# Mutating a minibinder against an EF-Tu-like domain

An exposed β-strand poses two chemical problems at once. Its backbone needs hydrogen-bond partners in the correct register, while its side chains, here a mixture of charged and hydrophobic, each need suitable company. The target presenting this strand is a translation elongation factor EF-Tu-like domain-containing protein, and the binder has 63 residues.

Target sequence: MDIRLYSVIYNAIEEIKSALEGMLEPTIEEKIISNIEIREVFKITKVGTVAGCMVLDGKITRNTKIRVIRDGVVGYSGTLSSLKRFKEDVKEVASGYECGLSIENYNDIKVGDIIEGYEEVEVKATLA

Starting binder: QDLRRYRSSFEFVASELGEERFIELALNGLIEFEPSRDPEADERANRFLREFARRLLRERAAQ

Predicted starting complex, target first:
């Protein structure tokens, strides 16, 4: 009798915990997947800014979310508008390779800026 | 500054714009490096850009 009552209480606590966890908003965590160094910056009148870059670590894709980091400070977060290796539009560029890129709605890039590629991962919220 | 140093970057810009538009904009001074603290180095780099554009123009004319 006492053992059975203890099990019912434990199960009720777990059901309440599970229900409360289901009411929590999921958290978004970031995973850093690449670092790119800006090496040349070209200003093109009435078109915008294009950069020549070196992928230092990881890999970057056309759809990778990016941050622009200058002197250790994030100055912008956004997406790429183009990614090329040599003359080709490409989906991906790996470390050790040069690439050309432009950033959607952002033209204030400078030589030496770091482009940090990241992805957002949904993490289940817990009460513990 | 060696023209070979910039070849990849110039090719990226030419590919972004298309060669014909790149040549037009570059030779009219509408594509420039981001200015630095060294205006003589800037002018040399921009001269290499224009030289690359003139080479592309000659190559197209020879076809």
């Amino acid at each position: 009798m006492d053992i059975r009552l203890y099990s019912v209480i434990y199960n009720a606590i777990e059901e309440i915990k599970s229900a409360l966890e289901g009411m929590l908003e999921p958290t978004i965590e970031e995973k850093i997947i690449s670092n790119i160094e800006i090496r040349e910056v070209f200003k093109i009148t009435k078109v915008g800014t294009v950069a020549g870059c070196m992928v230092l670590d990881g890999k970057i894709t056309r759809n990778t979310k990016i941050r622009v980091i200058r002197d250790g400070v994030v100055g912008y977060s956004g997406t790429l508008s183009s990614l090329k290796r040599f003359k080709e539009d490409v989906k991906e560029v790996a470390s050790g390779y040069e690439c050309g890129l432009s950033i959607e709605n952002y033209n204030d890039i400078k030589v030496g800026d770091i482009i940090e590629g990241y992805e957002e991962v949904e993490v289940k919220a817990t009460l513990a | 500054q060696d023209l070979r140093r910039y070849r990849s970057s110039f090719e990226f810009v030419a590919s972004e714009l298309g060669e014909e538009r790149f040549i037009e904009l570059a030779l009219n001074g509408l594509i420039e490096f981001e200015p630095s603290r060294d205006p003589e180095a800037d002018e040399r780099a921009n001269r290499f850009l224009r030289e690359f554009a003139r080479r592309l123009l000659r190559e197209r004319a020879a076809q």

In the starting model, binder residues L30 to E34 run along the target strand, making backbone hydrogen bonds to target T45, K43 and V41. The binder's first helix lies alongside. Its F10 and V13 join binder F33 around target F42, while its F12 rests on target G100. Every verdict on binding comes from a computed assessment of a predicted structure, not from measurement.

## Trial 1: I31F

With I31F, predicted binding comes out far weaker than for the starting design. I31 sits in the binder strand against target I44, and the mutant cannot be placed reliably on the target. Both side chains are hydrophobic, so the likely trouble is shape: a rigid ring may not fit where the branched isoleucine does. I31 stays.

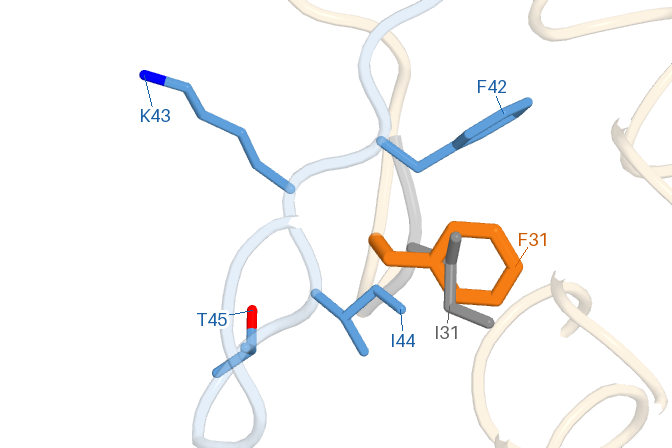
I31F near target F42, K43, I44 and T45, with the old side chain gray, the new one orange and target residues blue. The close-ups each come from a single predicted structure, whose polar contacts are dashed; the text counts only contacts that most of the models share.

## Trial 2: I31Y and E34Q

Together, I31Y and E34Q appear severely detrimental to predicted binding. Again no dependable binding mode emerges. Tyrosine puts another ring at the position facing target I44, and glutamine removes the charge that pairs binder E34 with target K43 and K110. The first trial makes the ring a suspect, but the two effects cannot be separated here. Neither mutation is kept.

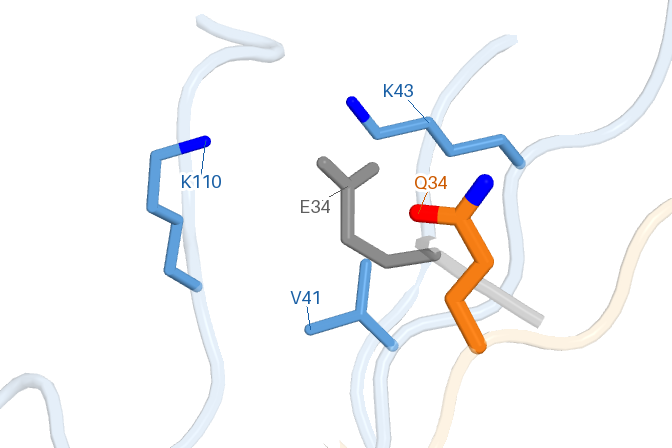
E34Q beside target V41, K43 and K110.

## Trial 3: F12V

F12V gives a worse binder in the prediction. The helix residue still touches target G100 as valine, so the contacts alone do not explain the loss. Glycine leaves room for a partner's side chain, and the short valine probably fills less of it, besides being a poorer helix former. F12 is retained.

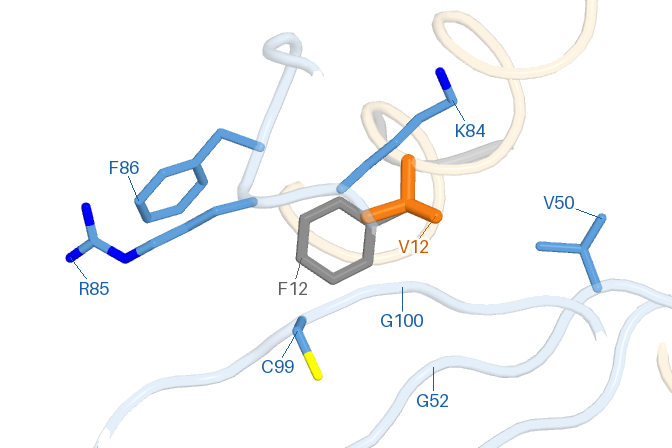
F12V among target V50, G52, K84, R85, F86, C99 and G100.

## Trial 4: Y6A

With Y6A applied, binding is expected to be greatly reduced. Y6, early in the first helix, lies against target E40, whereas the alanine variant has no trustworthy placement. The ring might matter for that contact or for the binder's own packing. The starting design stands.

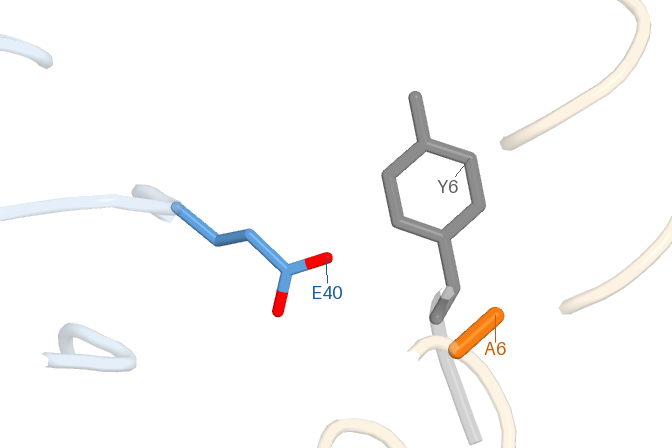
Y6A beside target E40.

## Trial 5: Y6L and A45G

Introducing Y6L and A45G decreases the binder's predicted affinity. Leucine fails to keep tyrosine's contact with target E40, and binder S8 loses its hydrogen bond to target E98. Position 45, in the binder's third helix, has no regular target partner before or after, although glycine could loosen that helix. Either mutation could be responsible, and both are dropped.

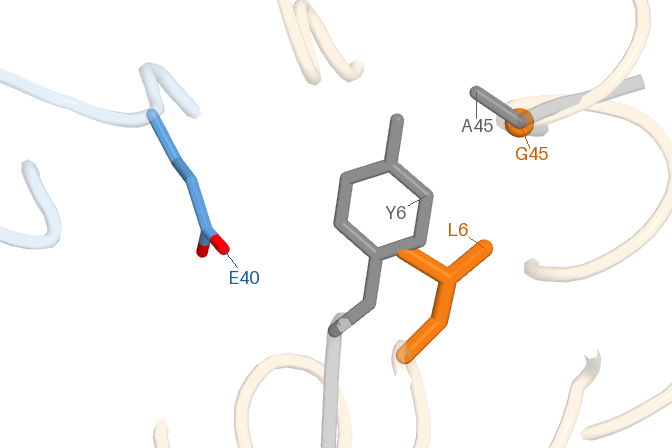
Y6L and A45G, with target E40.

## Trial 6: E32D

The bottom line on E32D is improved predicted binding. This strand residue keeps its backbone hydrogen bond to target K43, and the changes come elsewhere. Binder E34 now leans on K43, and binder R37 hydrogen-bonds to the backbone of target V111, despite approaching the similarly charged target R70.

Meanwhile, binder Y6 leaves target E40, and binder S8 and S15 lose their hydrogen bonds to target E98 and the K87 backbone, respectively. The shorter acid may let the binder settle differently, favoring the strand end over the helix. This becomes the best design so far.

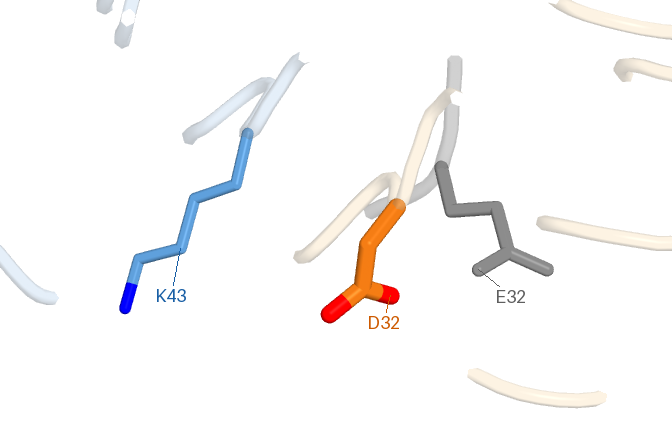
E32D beside target K43.

## Trial 7: L49M

With L49M, computed binding comes out about equal to that of the best design so far. Leucine in the third helix only grazes target F42; methionine sits against it, and binder I31 joins in. However, binder R37 loses a salt bridge to target D113, which may offset the added packing. L49 stays.

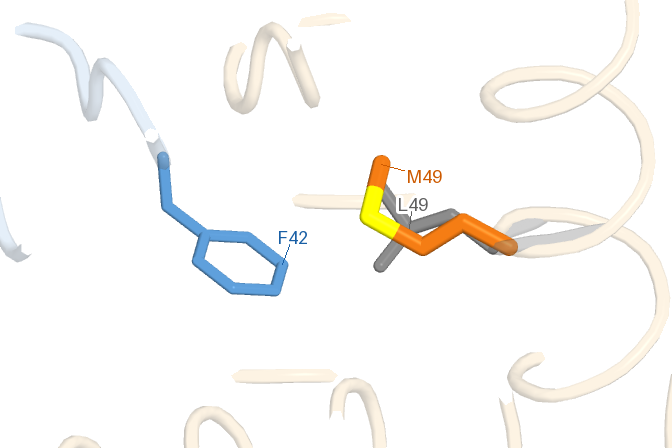
L49M beside target F42.

## Trial 8: F12M

F12M appears strongly detrimental to modelled binding. Phenylalanine covers target V50 and G100, while methionine trades V50 for C99. Binder E16 gains a hydrogen bond to target S82 and binder E34 meets target K110, but binder R37 loses its bonds to target V111 and D113 as it moves away from R70. That suggests a costly shift extending well beyond the mutated side chain. The mutation is not kept.

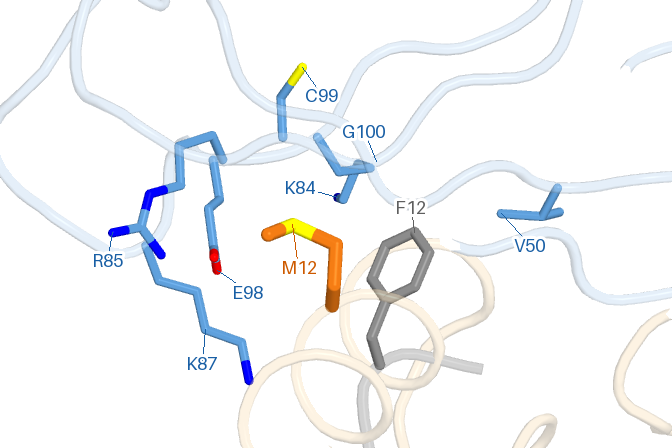
F12M among target V50, K84, R85, K87, E98, C99 and G100.

## Trial 9: L30D

L30D yields a worse predicted binder. This loop residue, just before the binder strand, keeps its backbone hydrogen bonds and packing with target T45. Elsewhere, the changes that accompanied E32D reverse: the helix contacts return, while binder E34 loses its packing on target K43 and binder R37 its bond to target V111. The cost probably lies in that rearrangement, and L30 stays.

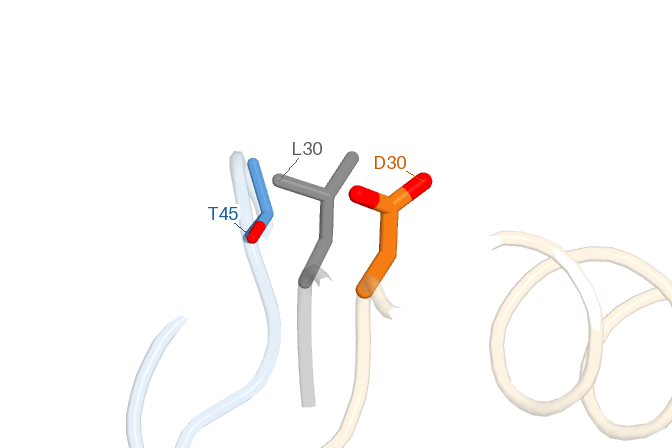
L30D beside target T45.

## Trial 10: R5A and P35V

With R5A and P35V applied, binding is predicted to be enhanced. The contacts do not explain why. Position 5, in the first helix, has no persistent target contact either way, and position 35, just past the binder strand, only brushes target R39, E40 and V111 before and after. Alanine might steady the helix, or replacing proline might relax the loop, but neither can be credited alone. Both join E32D in the best design so far.

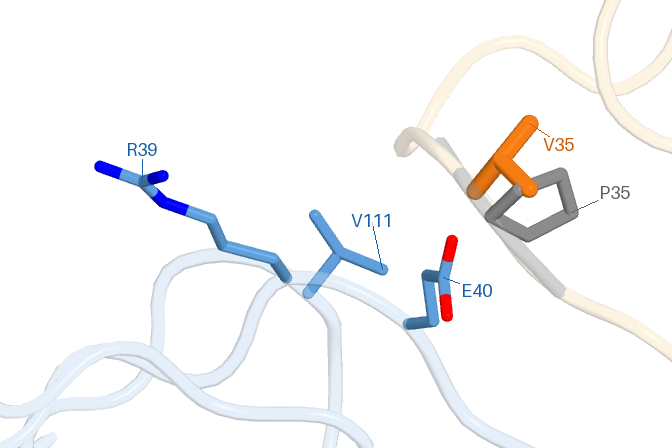
P35V near target R39, E40 and V111.

## Trial 11: F10A and E34D

Introducing F10A and E34D sharply decreases computed affinity. Alanine no longer reaches target F42 from the helix. Aspartate holds the strand's backbone bond to target V41 but, being one methylene shorter, loses the salt bridge and packing with target K43. Binder R37 also lets go of target D71 and V111. Hydrophobic and polar losses could both contribute, and neither mutation is carried forward.

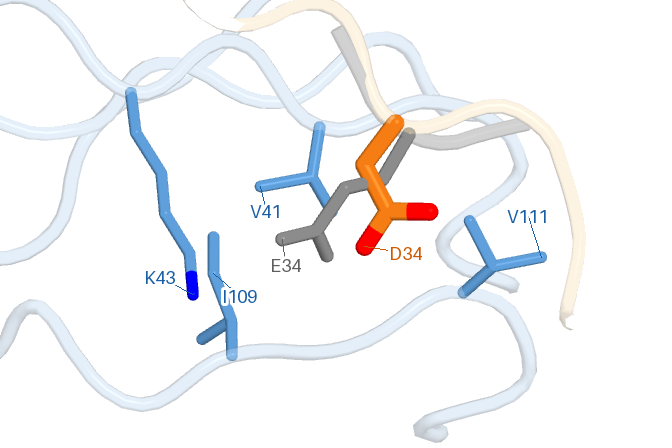
E34D near target V41, K43, I109 and V111.

## Trial 12: D2S

The verdict on D2S is that predicted binding is essentially unaffected. Neither aspartate nor serine engages the target consistently from this position near the binder's N-terminus, so the charge seems dispensable. The best design so far keeps D2.

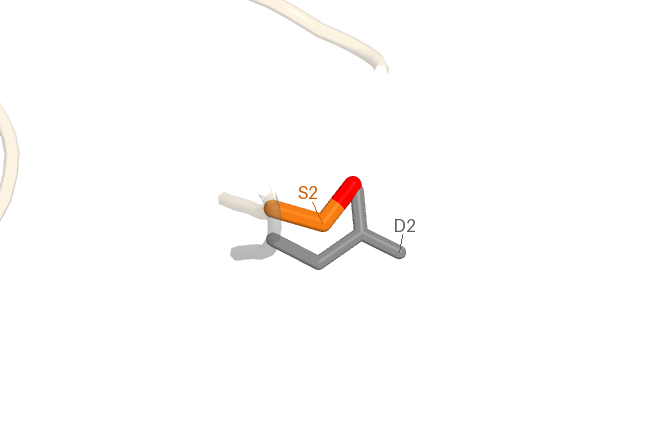
D2S, with no target residue near enough to be drawn.

## Trial 13: L30D

With L30D, now on top of R5A and P35V, modelled binding comes out level with the best design so far. The contacts with target T45 again survive. Binder F12 exchanges target V50 for K87, and binder L17 picks up target V47. The losses at binder E34 and R37 seen in trial 9 do not recur, which may be why aspartate is tolerated here. It is not adopted.

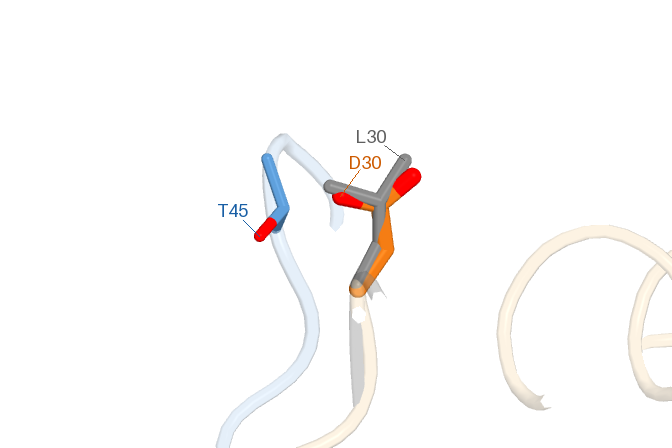
L30D next to target T45.

## Trial 14: F12M

F12M, now in the presence of R5A and P35V, appears beneficial to predicted binding. Methionine keeps phenylalanine's contacts with target K84 and G100 and exchanges V50 for F86. Binder E11 comes against target K87 and binder I31 against target F42. Binder R37 loses its salt bridge to target D113 but also moves clear of target R70.

The same mutation fares very badly in trial 8, so its effect depends on the rest of the binder. Plausibly, the flexible thioether can now reach the F86 ring, a good partner for methionine. F12M enters the best design so far.

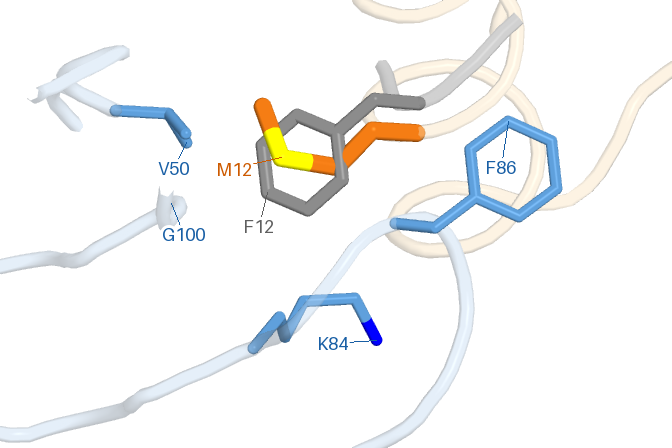
F12M among target V50, K84, F86 and G100.

## Trial 15: E34Q

E34Q brings no real change in predicted binding. Glutamine preserves the backbone hydrogen bond to target V41 but gives up the salt bridge and packing with target K43. The ion pair therefore seems to contribute little in this background, perhaps because water competes for it. E34 stays.

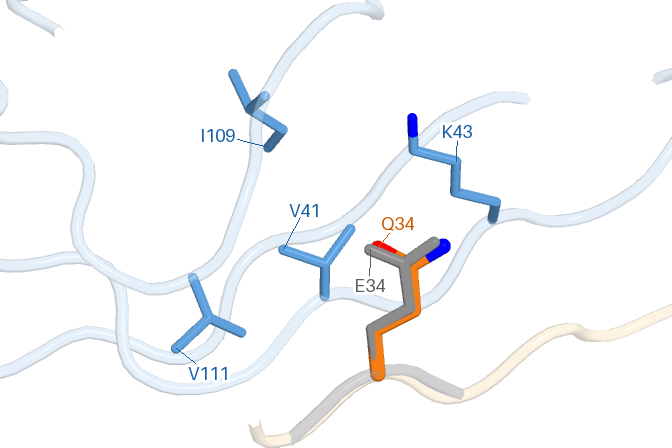
E34Q near target V41, K43, I109 and V111.

## Trial 16: L30E

With L30E applied, binding is expected to be maintained. Glutamate retains leucine's contacts with target T45 and adds a side-chain hydrogen bond to it. Such a bond may do little more than replace one to water. The mutation is not taken up.

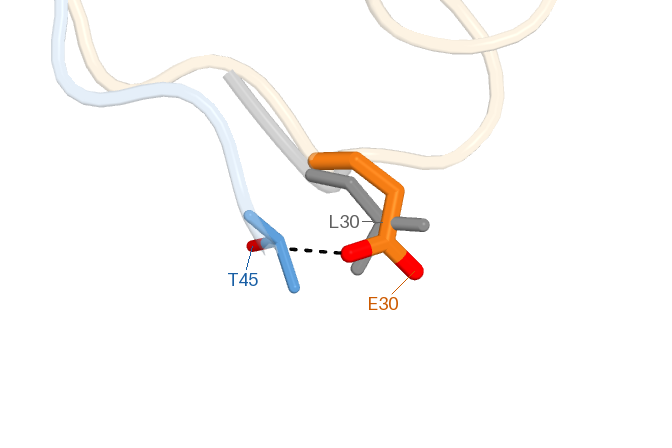
L30E beside target T45.

## Trial 17: E34D and S36V

Introducing E34D and S36V lowers predicted affinity. Aspartate keeps the backbone bond to target V41 and loses target K43, while binder loop position 36 only skims target V111 as either residue. Since E34Q loses K43 without penalty, the missing salt bridge is an insufficient explanation. Aspartate's poor strand propensity or valine's effect on the loop could matter, and both mutations are dropped.

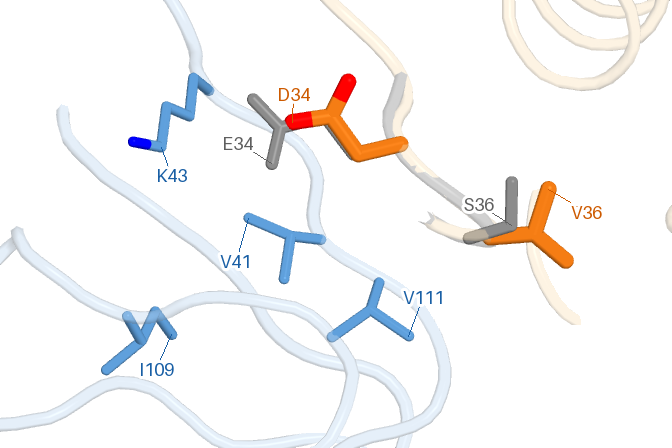
E34D and S36V near target V41, K43, I109 and V111.

## The final design: R5A, F12M, E32D and P35V

The best design overall comes from trial 14. It is predicted to bind far better than the starting design, and its interface is modelled with confidence.

Final binder: QDLRAYRSSFEMVASELGEERFIELALNGLIDFEVSRDPEADERANRFLREFARRLLRERAAQ

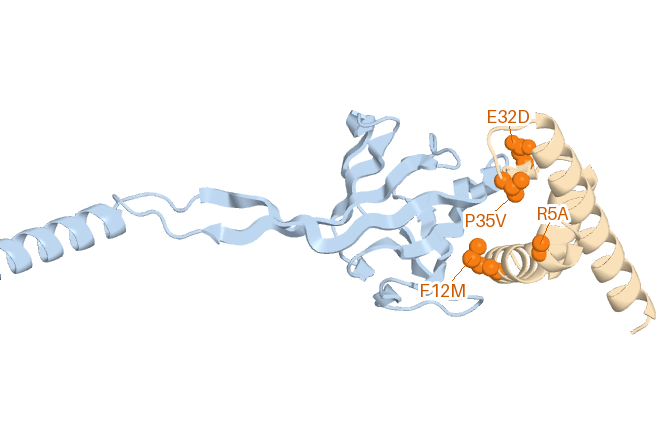
The final complex, with the target pale blue, the binder pale orange and the side chains changed by R5A, F12M, E32D and P35V as orange spheres.

## What this target wants from a binder

The predictions favor a binder whose backbone at positions 30, 32 and 34 pairs with target T45, K43 and V41. Aspartate is preferred to glutamate at 32. Glutamate or glutamine serves at 34 in the final background, whereas both double mutants carrying aspartate there lose ground. Position 30 accepts leucine or glutamate, and aspartate depending on context.

Beside that pairing, the favored design covers target F42 and I44 with hydrophobic side chains: binder F10, V13, L17, I31 and F33. Position 12 wants a sizeable nonpolar residue over target G100, with methionine preferred to phenylalanine only once A5 and V35 are present.

The predictions argue against aromatic rings at binder position 31, valine at 12 and alanine at 6. They also caution against removing the F10 ring or putting glycine at 45, although each of those warnings rests on a double mutant.